# Mutating a minibinder against a bacterial response regulator

The target is a bacterial two-component system response regulator, or possibly one domain of it.

Target sequence: MDRERGSVLLVEDDPNDVALTQRAFERAGLANPLQIVNDGEQAIAYLAGEGPYTDRRRHPLPILVLLDLKLPRRSGFDVLGWVRGVPEVRRLPVVVLTSSAQSPDINRAYDAGANSYLVKPVAFEHLLALVRTLGLYWITTNEGPTLSVRA

Starting binder sequence: SRERRERMVERYTRFMRERLADRSGNVETYIEQVERRAERLTRRELLFMIAGALLSAAAGDPAALEAAERALAELARD

Computed backbone of the complex, before any changes:
């Protein structure tokens, strides 16, 4: 298998948004595996390689995290802060994908180390454009960017 | 280079203000965040930041979305 592609971790608790994002990846033709976790504790466990995520063949470190801020148990801000404080993953690209368009949330996310802030679109066509854009600028190498798979 | 990043920020800022500012109350917030960080970011990191701002500010209008996609493609080529 010489066509293995880097995975994307989607951190999203709303099953409708998960399904829409999965469909957008399919319609955009992205071959990248989409790994899904449903809350902030799972996100941290996944990125730490703990609990159910110890097997990195099954749960590889992603090349990109799509992170909702509004998560149960630990918020998206907590996940972002954790990522930036852990040497092995602190350089991991994190794109916030969330319903809030409020300036304080945008400012707080960037101050916490987000690489981009995307407001969840109402229309599927906009989500598809967003996913295509992520694919064009990240997926073209599919070699794992500056992300530290082995820091 | 410094010149390429400056041109990218200038084109982005102009597009946001000219095409998207009346549609979105957060355009100036996005512009400020890019300006604060542009010198410290790689080109790829800057494009990710700009992409989020353009696509989010164009949300809800198909024509604005198409224009934002074209603007981003032009920025990415440079």

All structures and effects on binding here are computed predictions, not measurements.

1. Where S56R+A58W is made, predicted affinity falls far below that of the reference (the best design so far, here the starting one). In binder helix 3, S56 hydrogen-bonds to the backbone of target V119, while A58 only grazes target H126. The variant cannot be placed reliably. Crowding is plausible, but either large side chain could be responsible.

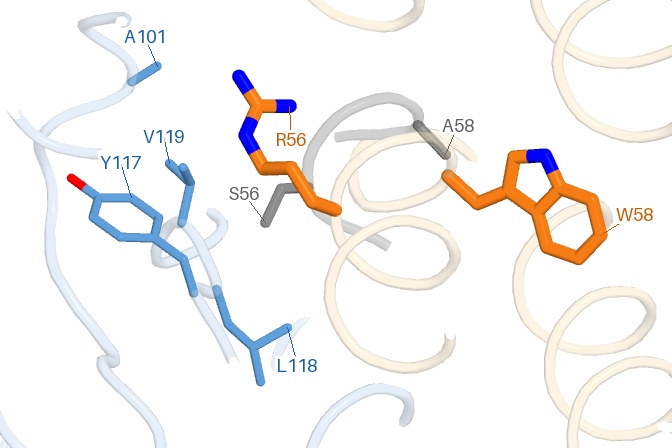
S56R+A58W near target Y117, L118 and V119, with old side chains gray, new ones orange and target residues blue. Here and below, any dashes link polar atoms that lie close in one sampled model; some don't hold up in repeat predictions, and the text doesn't count them.

2. In silico, the L55R variant's affinity declines sharply relative to the reference. L55, in helix 3, rests on target L130 and T133 and makes a backbone hydrogen bond to target H126. With arginine, no dependable binding mode emerges, probably because this largely nonpolar patch accommodates a charge poorly.

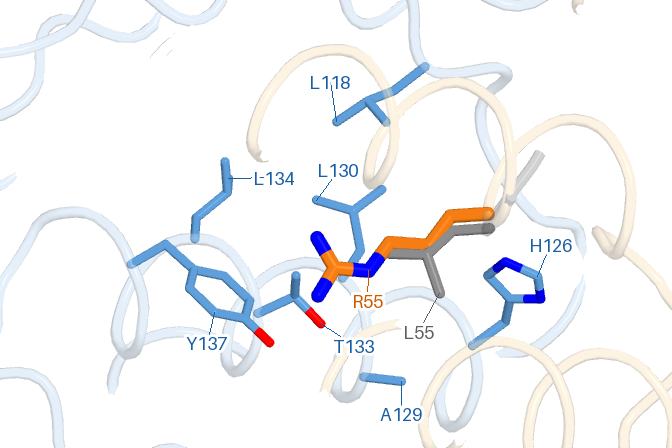
L55R, laid onto the earlier design's pose, near target H126, L130 and T133.

3. Introduced into this binder, E69Q is a predicted improvement for binding, and the variant becomes the reference. In helix 4, the glutamate just brushes target A129, and the glutamine brushes A129 and T133. Elsewhere, binder F48 gains contact with target N115. These small differences hardly explain the gain, though removing a negative charge may help.

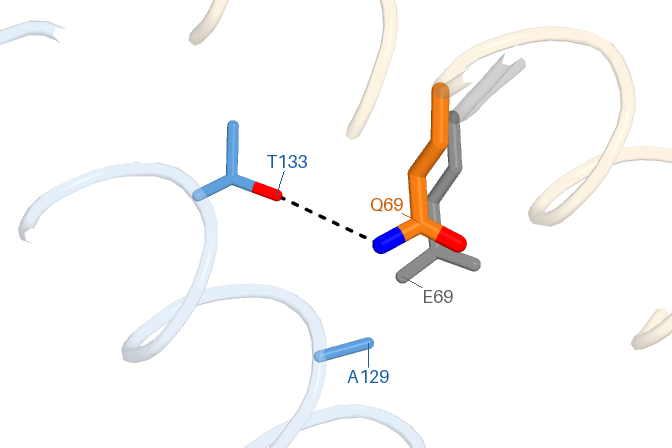
E69Q beside target A129 and T133.

4. With T29Q+R36N, the binder likely ranks below the reference. Both positions lie in helix 2. T29 hydrogen-bonds to target S103 and lies against S103 and I106, whereas the longer glutamine bonds to target N107. R36 forms a salt bridge with target D111, which the short, neutral asparagine cannot replace. Binder Y30 also loses its packing against target Y117. Any of these losses could matter.

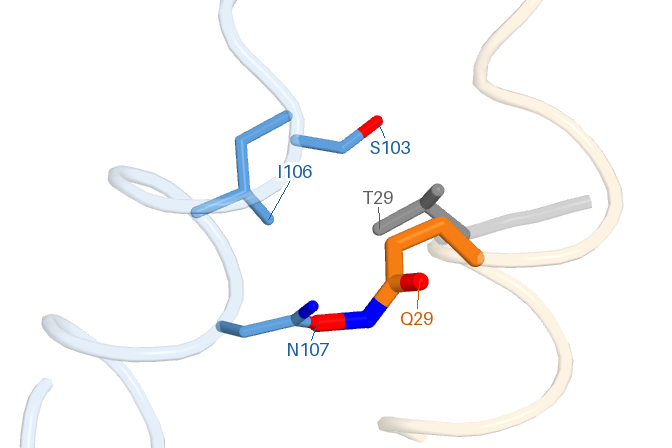
T29Q with target S103, I106 and N107.

5. Where S56V is made, modelled affinity slips. In the reference, S56 hydrogen-bonds to the backbone of target strand residues Y117 and V119. Valine lies against target L118 and V119 but has no hydroxyl to make those bonds. Added nonpolar contact seems a poor trade for satisfying the strand's backbone.

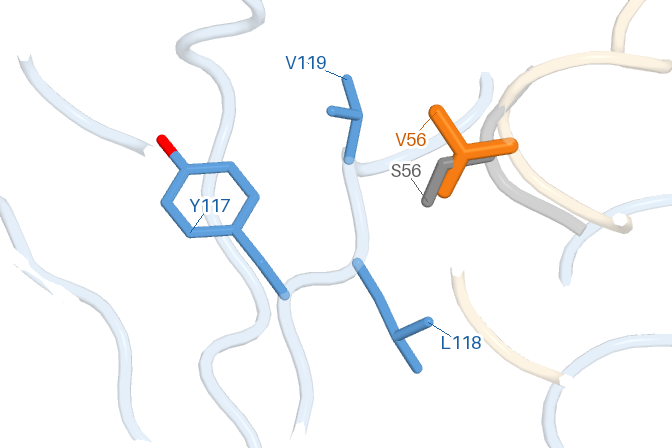
S56V against target Y117, L118 and V119.

6. In silico, the F48W+S56G variant's affinity declines relative to the reference. F48, in helix 3, nestles among target V95, N115, S116, L134 and W138, with a backbone hydrogen bond to S116. Tryptophan gives up that bond and reaches toward target P93 and P145, bonding to N142. Glycine drops the serine's strand bonds. The whole binder shifts, and helix 4 loses contacts with target H126 and Y137, so neither mutation can be judged alone.

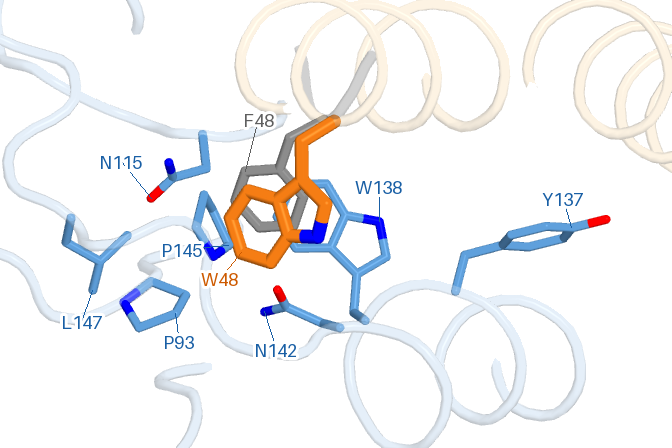
F48W, with the old binder laid onto the new pose, near target P93, N115, W138 and N142.

7. Introduced into this binder, N26H+R37V is a major predicted setback for binding. In the loop before helix 2, histidine keeps N26's hydrogen bond to the backbone of target A101 and adds a bond to target S103. R37, in helix 2, lies along target Y110, bonds to its backbone and forms a salt bridge with target D111. Valine does none of this, making it the likelier cause, although binder Y30 also loses its packing against target Y117.

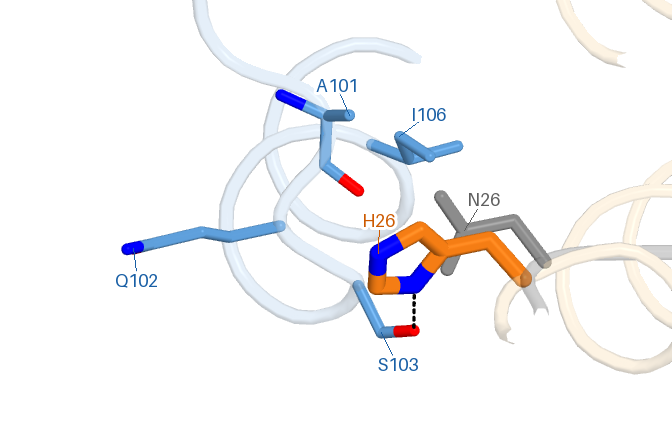
N26H with target A101, Q102, S103 and I106.

8. With R37K+R44W, the binder is expected to rank below the reference. Lysine keeps the charge and the contact with target Y110, but loses the backbone bond and the salt bridge to target D111, suggesting that arginine's reach and guanidinium group matter. In helix 3, tryptophan trades R44's hydrogen bond to target T141 for contact with target E143, which may also cost something.

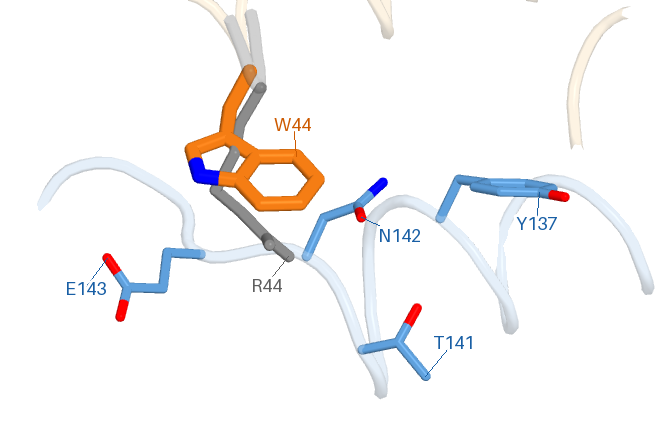
R44W near target T141 and E143.

9. Where F48H+S56D is made, computed affinity drops steeply. Histidine keeps the backbone bond to target S116 and adds one to the backbone of target Y137, but leaves the hydrophobic target residues V95 and L134. Aspartate still touches target V119, without the serine's hydrogen bonds. Both changes plausibly hurt, one by thinning nonpolar packing and the other by putting a charge against the strand.

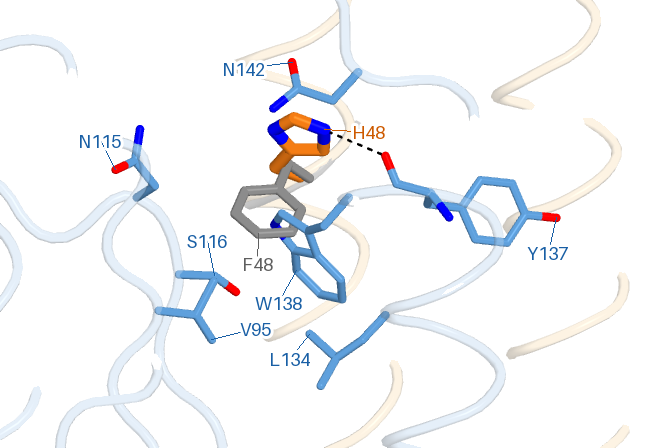
F48H among target V95, S116, L134, Y137 and W138.

10. In silico, the F48M+S56I variant's affinity falls far short of the reference. Methionine keeps the backbone bond to target S116 and lies against target P93, N115 and W138, away from V95 and L134. Isoleucine, like valine, meets target L118 and V119 without hydrogen-bonding. That makes position 56 a suspect, though the pair does not separate the effects.

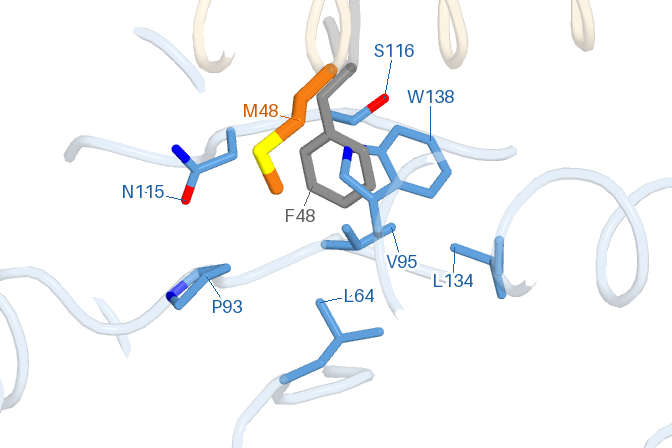
F48M near target P93, V95, N115, S116 and W138.

11. Introduced into this binder, Y30W+F48M is a modelled improvement for binding and gives the new reference. In helix 2, tryptophan loses the tyrosine's hydrogen bond to the backbone of target Y117, but its larger ring covers target V119 as well as I106 and Y117. M48 contacts target V95, S116 and W138 and keeps the backbone bond to S116. Broader hydrophobic coverage may explain the gain, but neither mutation is isolated. Methionine is evidently acceptable here, which points further to S56I in variant 10.

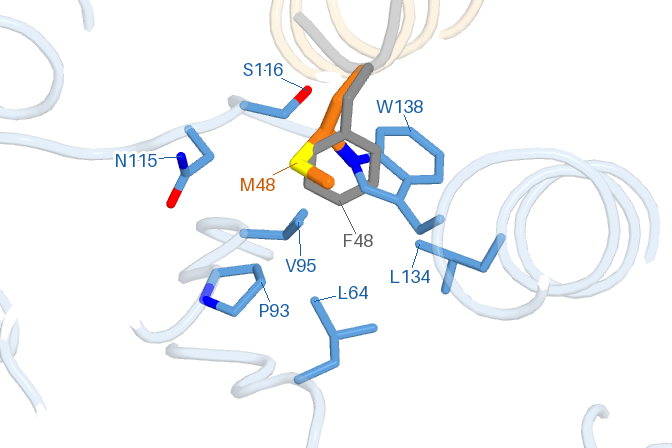
F48M with target V95, S116, L134 and W138.

12. With S56D, the binder likely ranks far below the reference. Aspartate touches target L118 and V119 and retains a bond to the V119 backbone, but loses the one to target Y117. Binder M48 also parts from target V95. A carboxylate cannot donate a hydrogen bond as serine does, and is probably costly to bury here.

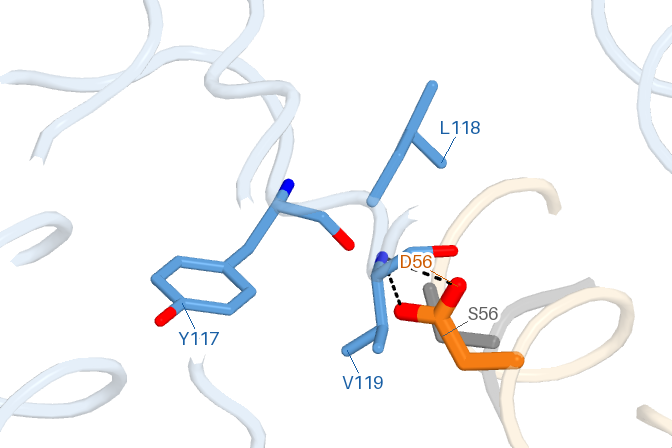
S56D against target Y117, L118 and V119.

13. Where R37I+L55I is made, predicted affinity plunges. I37 has no lasting contact with the target, giving up Y110 and D111 as valine did. I55 still meets target L130 but loses T133 and the backbone bond to H126. Leucine's shape may therefore matter along with its hydrophobicity, though losing the arginine could account for much of the drop.

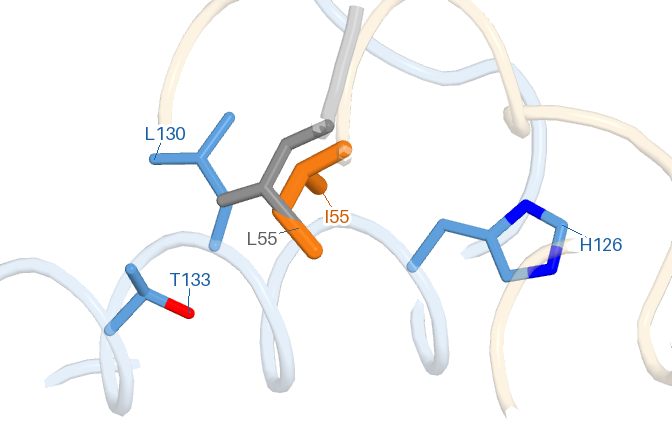
L55I with target H126, L130 and T133.

14. In silico, the W30V+S56W variant's affinity declines steeply relative to the reference. Valine only skims target I106 and Y110, where W30 covered I106, Y117 and V119. The new W56 reaches target I106 and V119 but makes no bonds to the strand. Supplying the ring from helix 3 apparently does not make up for the combined losses.

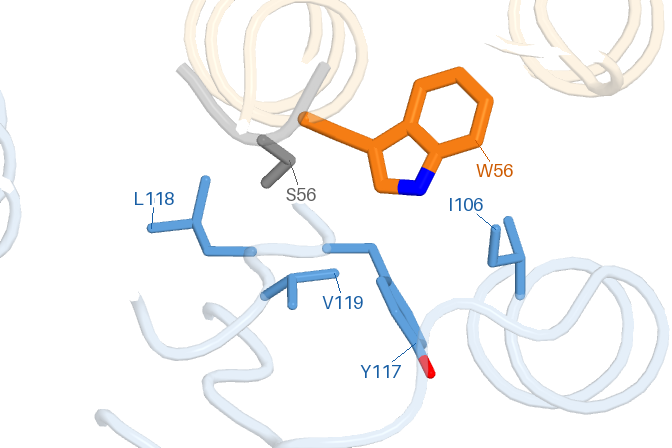
W56, introduced by S56W, near target I106, Y117 and V119.

15. Introduced into this binder, Q69D is a large computed setback for binding. Q69 only grazes target A129, yet with aspartate the binder has no reliable placement. So light a contact does not explain this. Both acidic residues fare worse than glutamine, hinting that charge matters, and aspartate's low helix propensity may also unsettle helix 4.

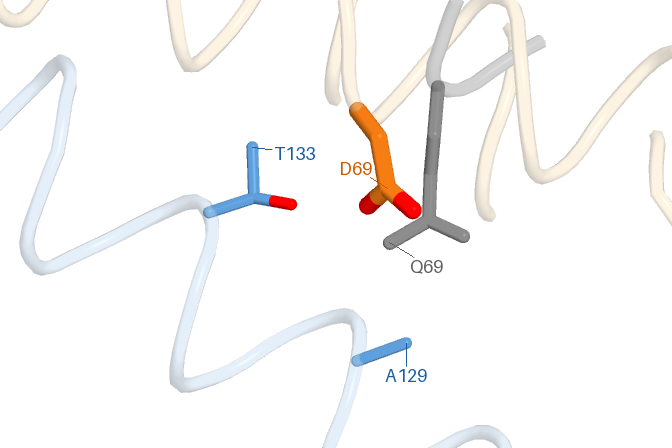
Q69D, laid onto the earlier design's pose, near target A129 and T133.

16. With G52F+A73V, the binder is expected to rank far below the reference. G52, in helix 3, lightly touches the target strand from S116 to L118. Phenylalanine presses against target S116, L118, T133 and L134, while binder M48 loses target V95 and its bond to S116. In helix 4, valine loses A73's faint contact with target Y137, and binder L72 loses Y137 too. The ring may act as a wedge, though A73V could contribute.

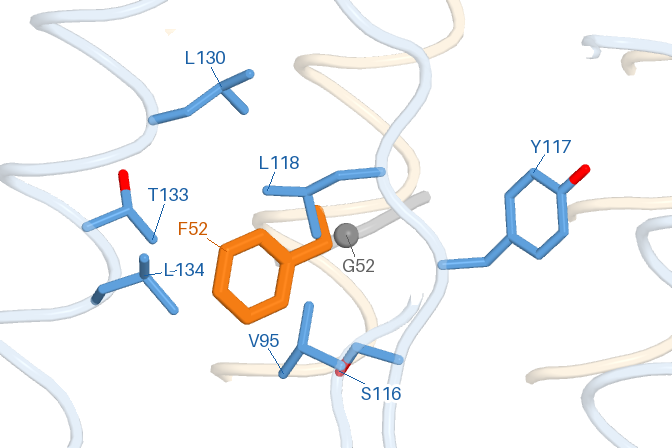
G52F among target S116, L118, T133 and L134.

17. Where G52M is made, modelled affinity drops sharply. Methionine adds packing against target S116, L118 and T133, and binder R44 gains target W138, so contacts alone do not explain the loss. With even a flexible side chain faring badly on its own, glycine probably serves to let helix 3 sit close to the strand.

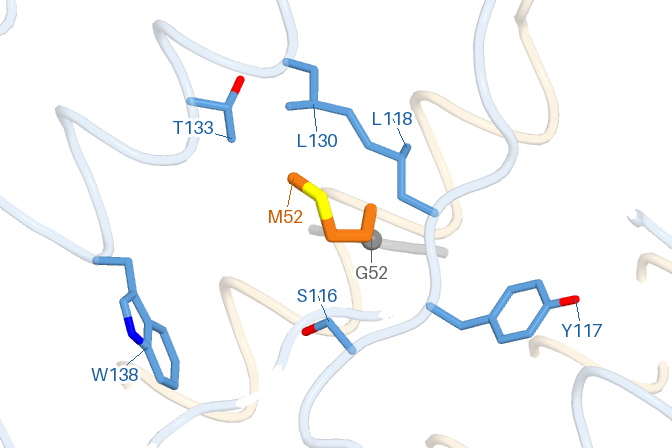
G52M near target S116, L118 and T133.

18. In silico, the W30Y+A51Q variant's affinity declines relative to the reference. Tyrosine keeps target I106 and Y117 but no longer reaches V119. In helix 3, A51 just brushes target T133, whereas glutamine lies against target T133, L134 and W138 and hydrogen-bonds to W138. The result fits a preference for the larger ring at 30, but a polar amide on this hydrophobic patch could also be responsible.

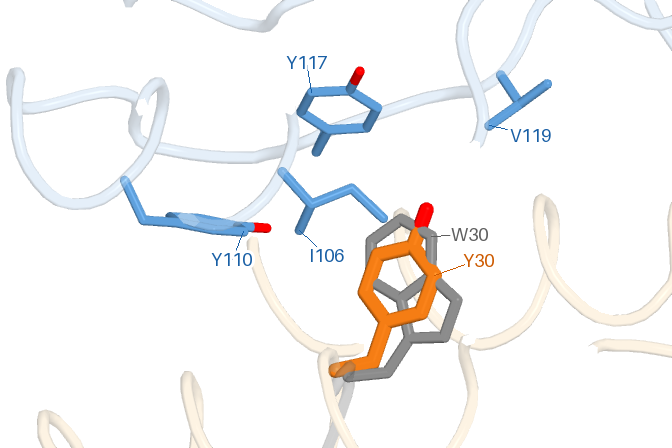
W30Y with target I106, Y117 and V119.

19. Introduced into this binder, R23I+A59R is a predicted improvement for binding, and both mutations are kept. Position 23, in helix 1, makes no sustained target contact with either side chain. In the loop after helix 3, A59 only grazes target H126, while arginine lies against target V119, presumably through its aliphatic stem. That contact may be the benefit, but an indirect effect of R23I cannot be excluded.

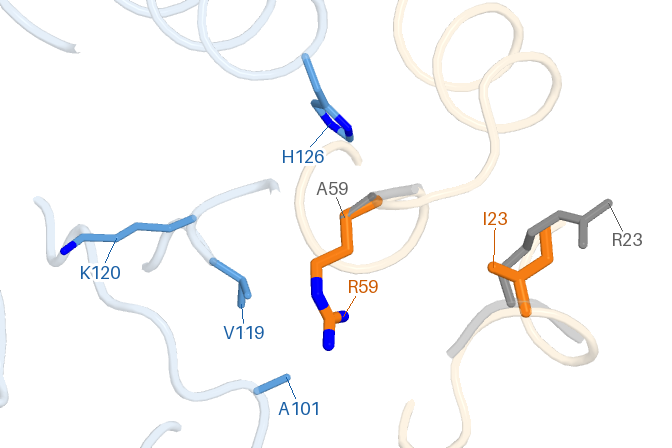
R23I+A59R, with target A101, V119, K120 and H126.

Variant 19 is the best design overall. It carries R23I, Y30W, F48M, A59R and E69Q, and is predicted to bind far better than the starting design, with a confidently modelled interface.

Final binder sequence: SRERRERMVERYTRFMRERLADISGNVETWIEQVERRAERLTRRELLMMIAGALLSAARGDPAALEAAQRALAELARD

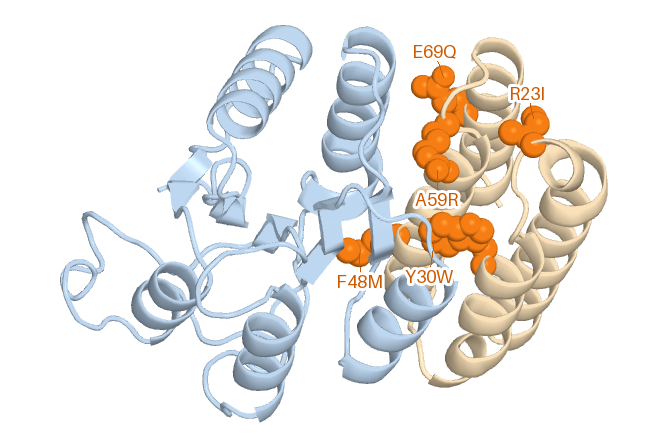
The final complex, with the target pale blue, the binder pale orange and side chains that differ from the start as orange spheres.

Along the target's S116–V119 strand, the predictions favor a close fit from binder helix 3: glycine at 52, serine at 56 to hydrogen-bond with the backbone, and a hydrophobic residue at 48, methionine in the best design, against target W138.

At the target's S103–D111 helix, they favor arginine at binder position 37 for Y110 and D111, and a large aromatic at 30 to span I106, Y117 and V119. Binder N26, T29 and Q33 supply further hydrogen bonds. On the target's H126–W138 helix, they favor leucine at 55 against L130 and T133, with binder L65, L72 and A76 extending the nonpolar contact and neutral glutamine at 69. Arginine at 59 may add useful packing against target V119.

The predictions argue against bulk at 52, replacing the serine at 56, a positive charge at 55 and acidic residues at 69. Variants that give up R37 also fare poorly, though each carries a second mutation. Extra contacts alone are no sign of a better design, since several variants gain them and are still predicted to bind more weakly.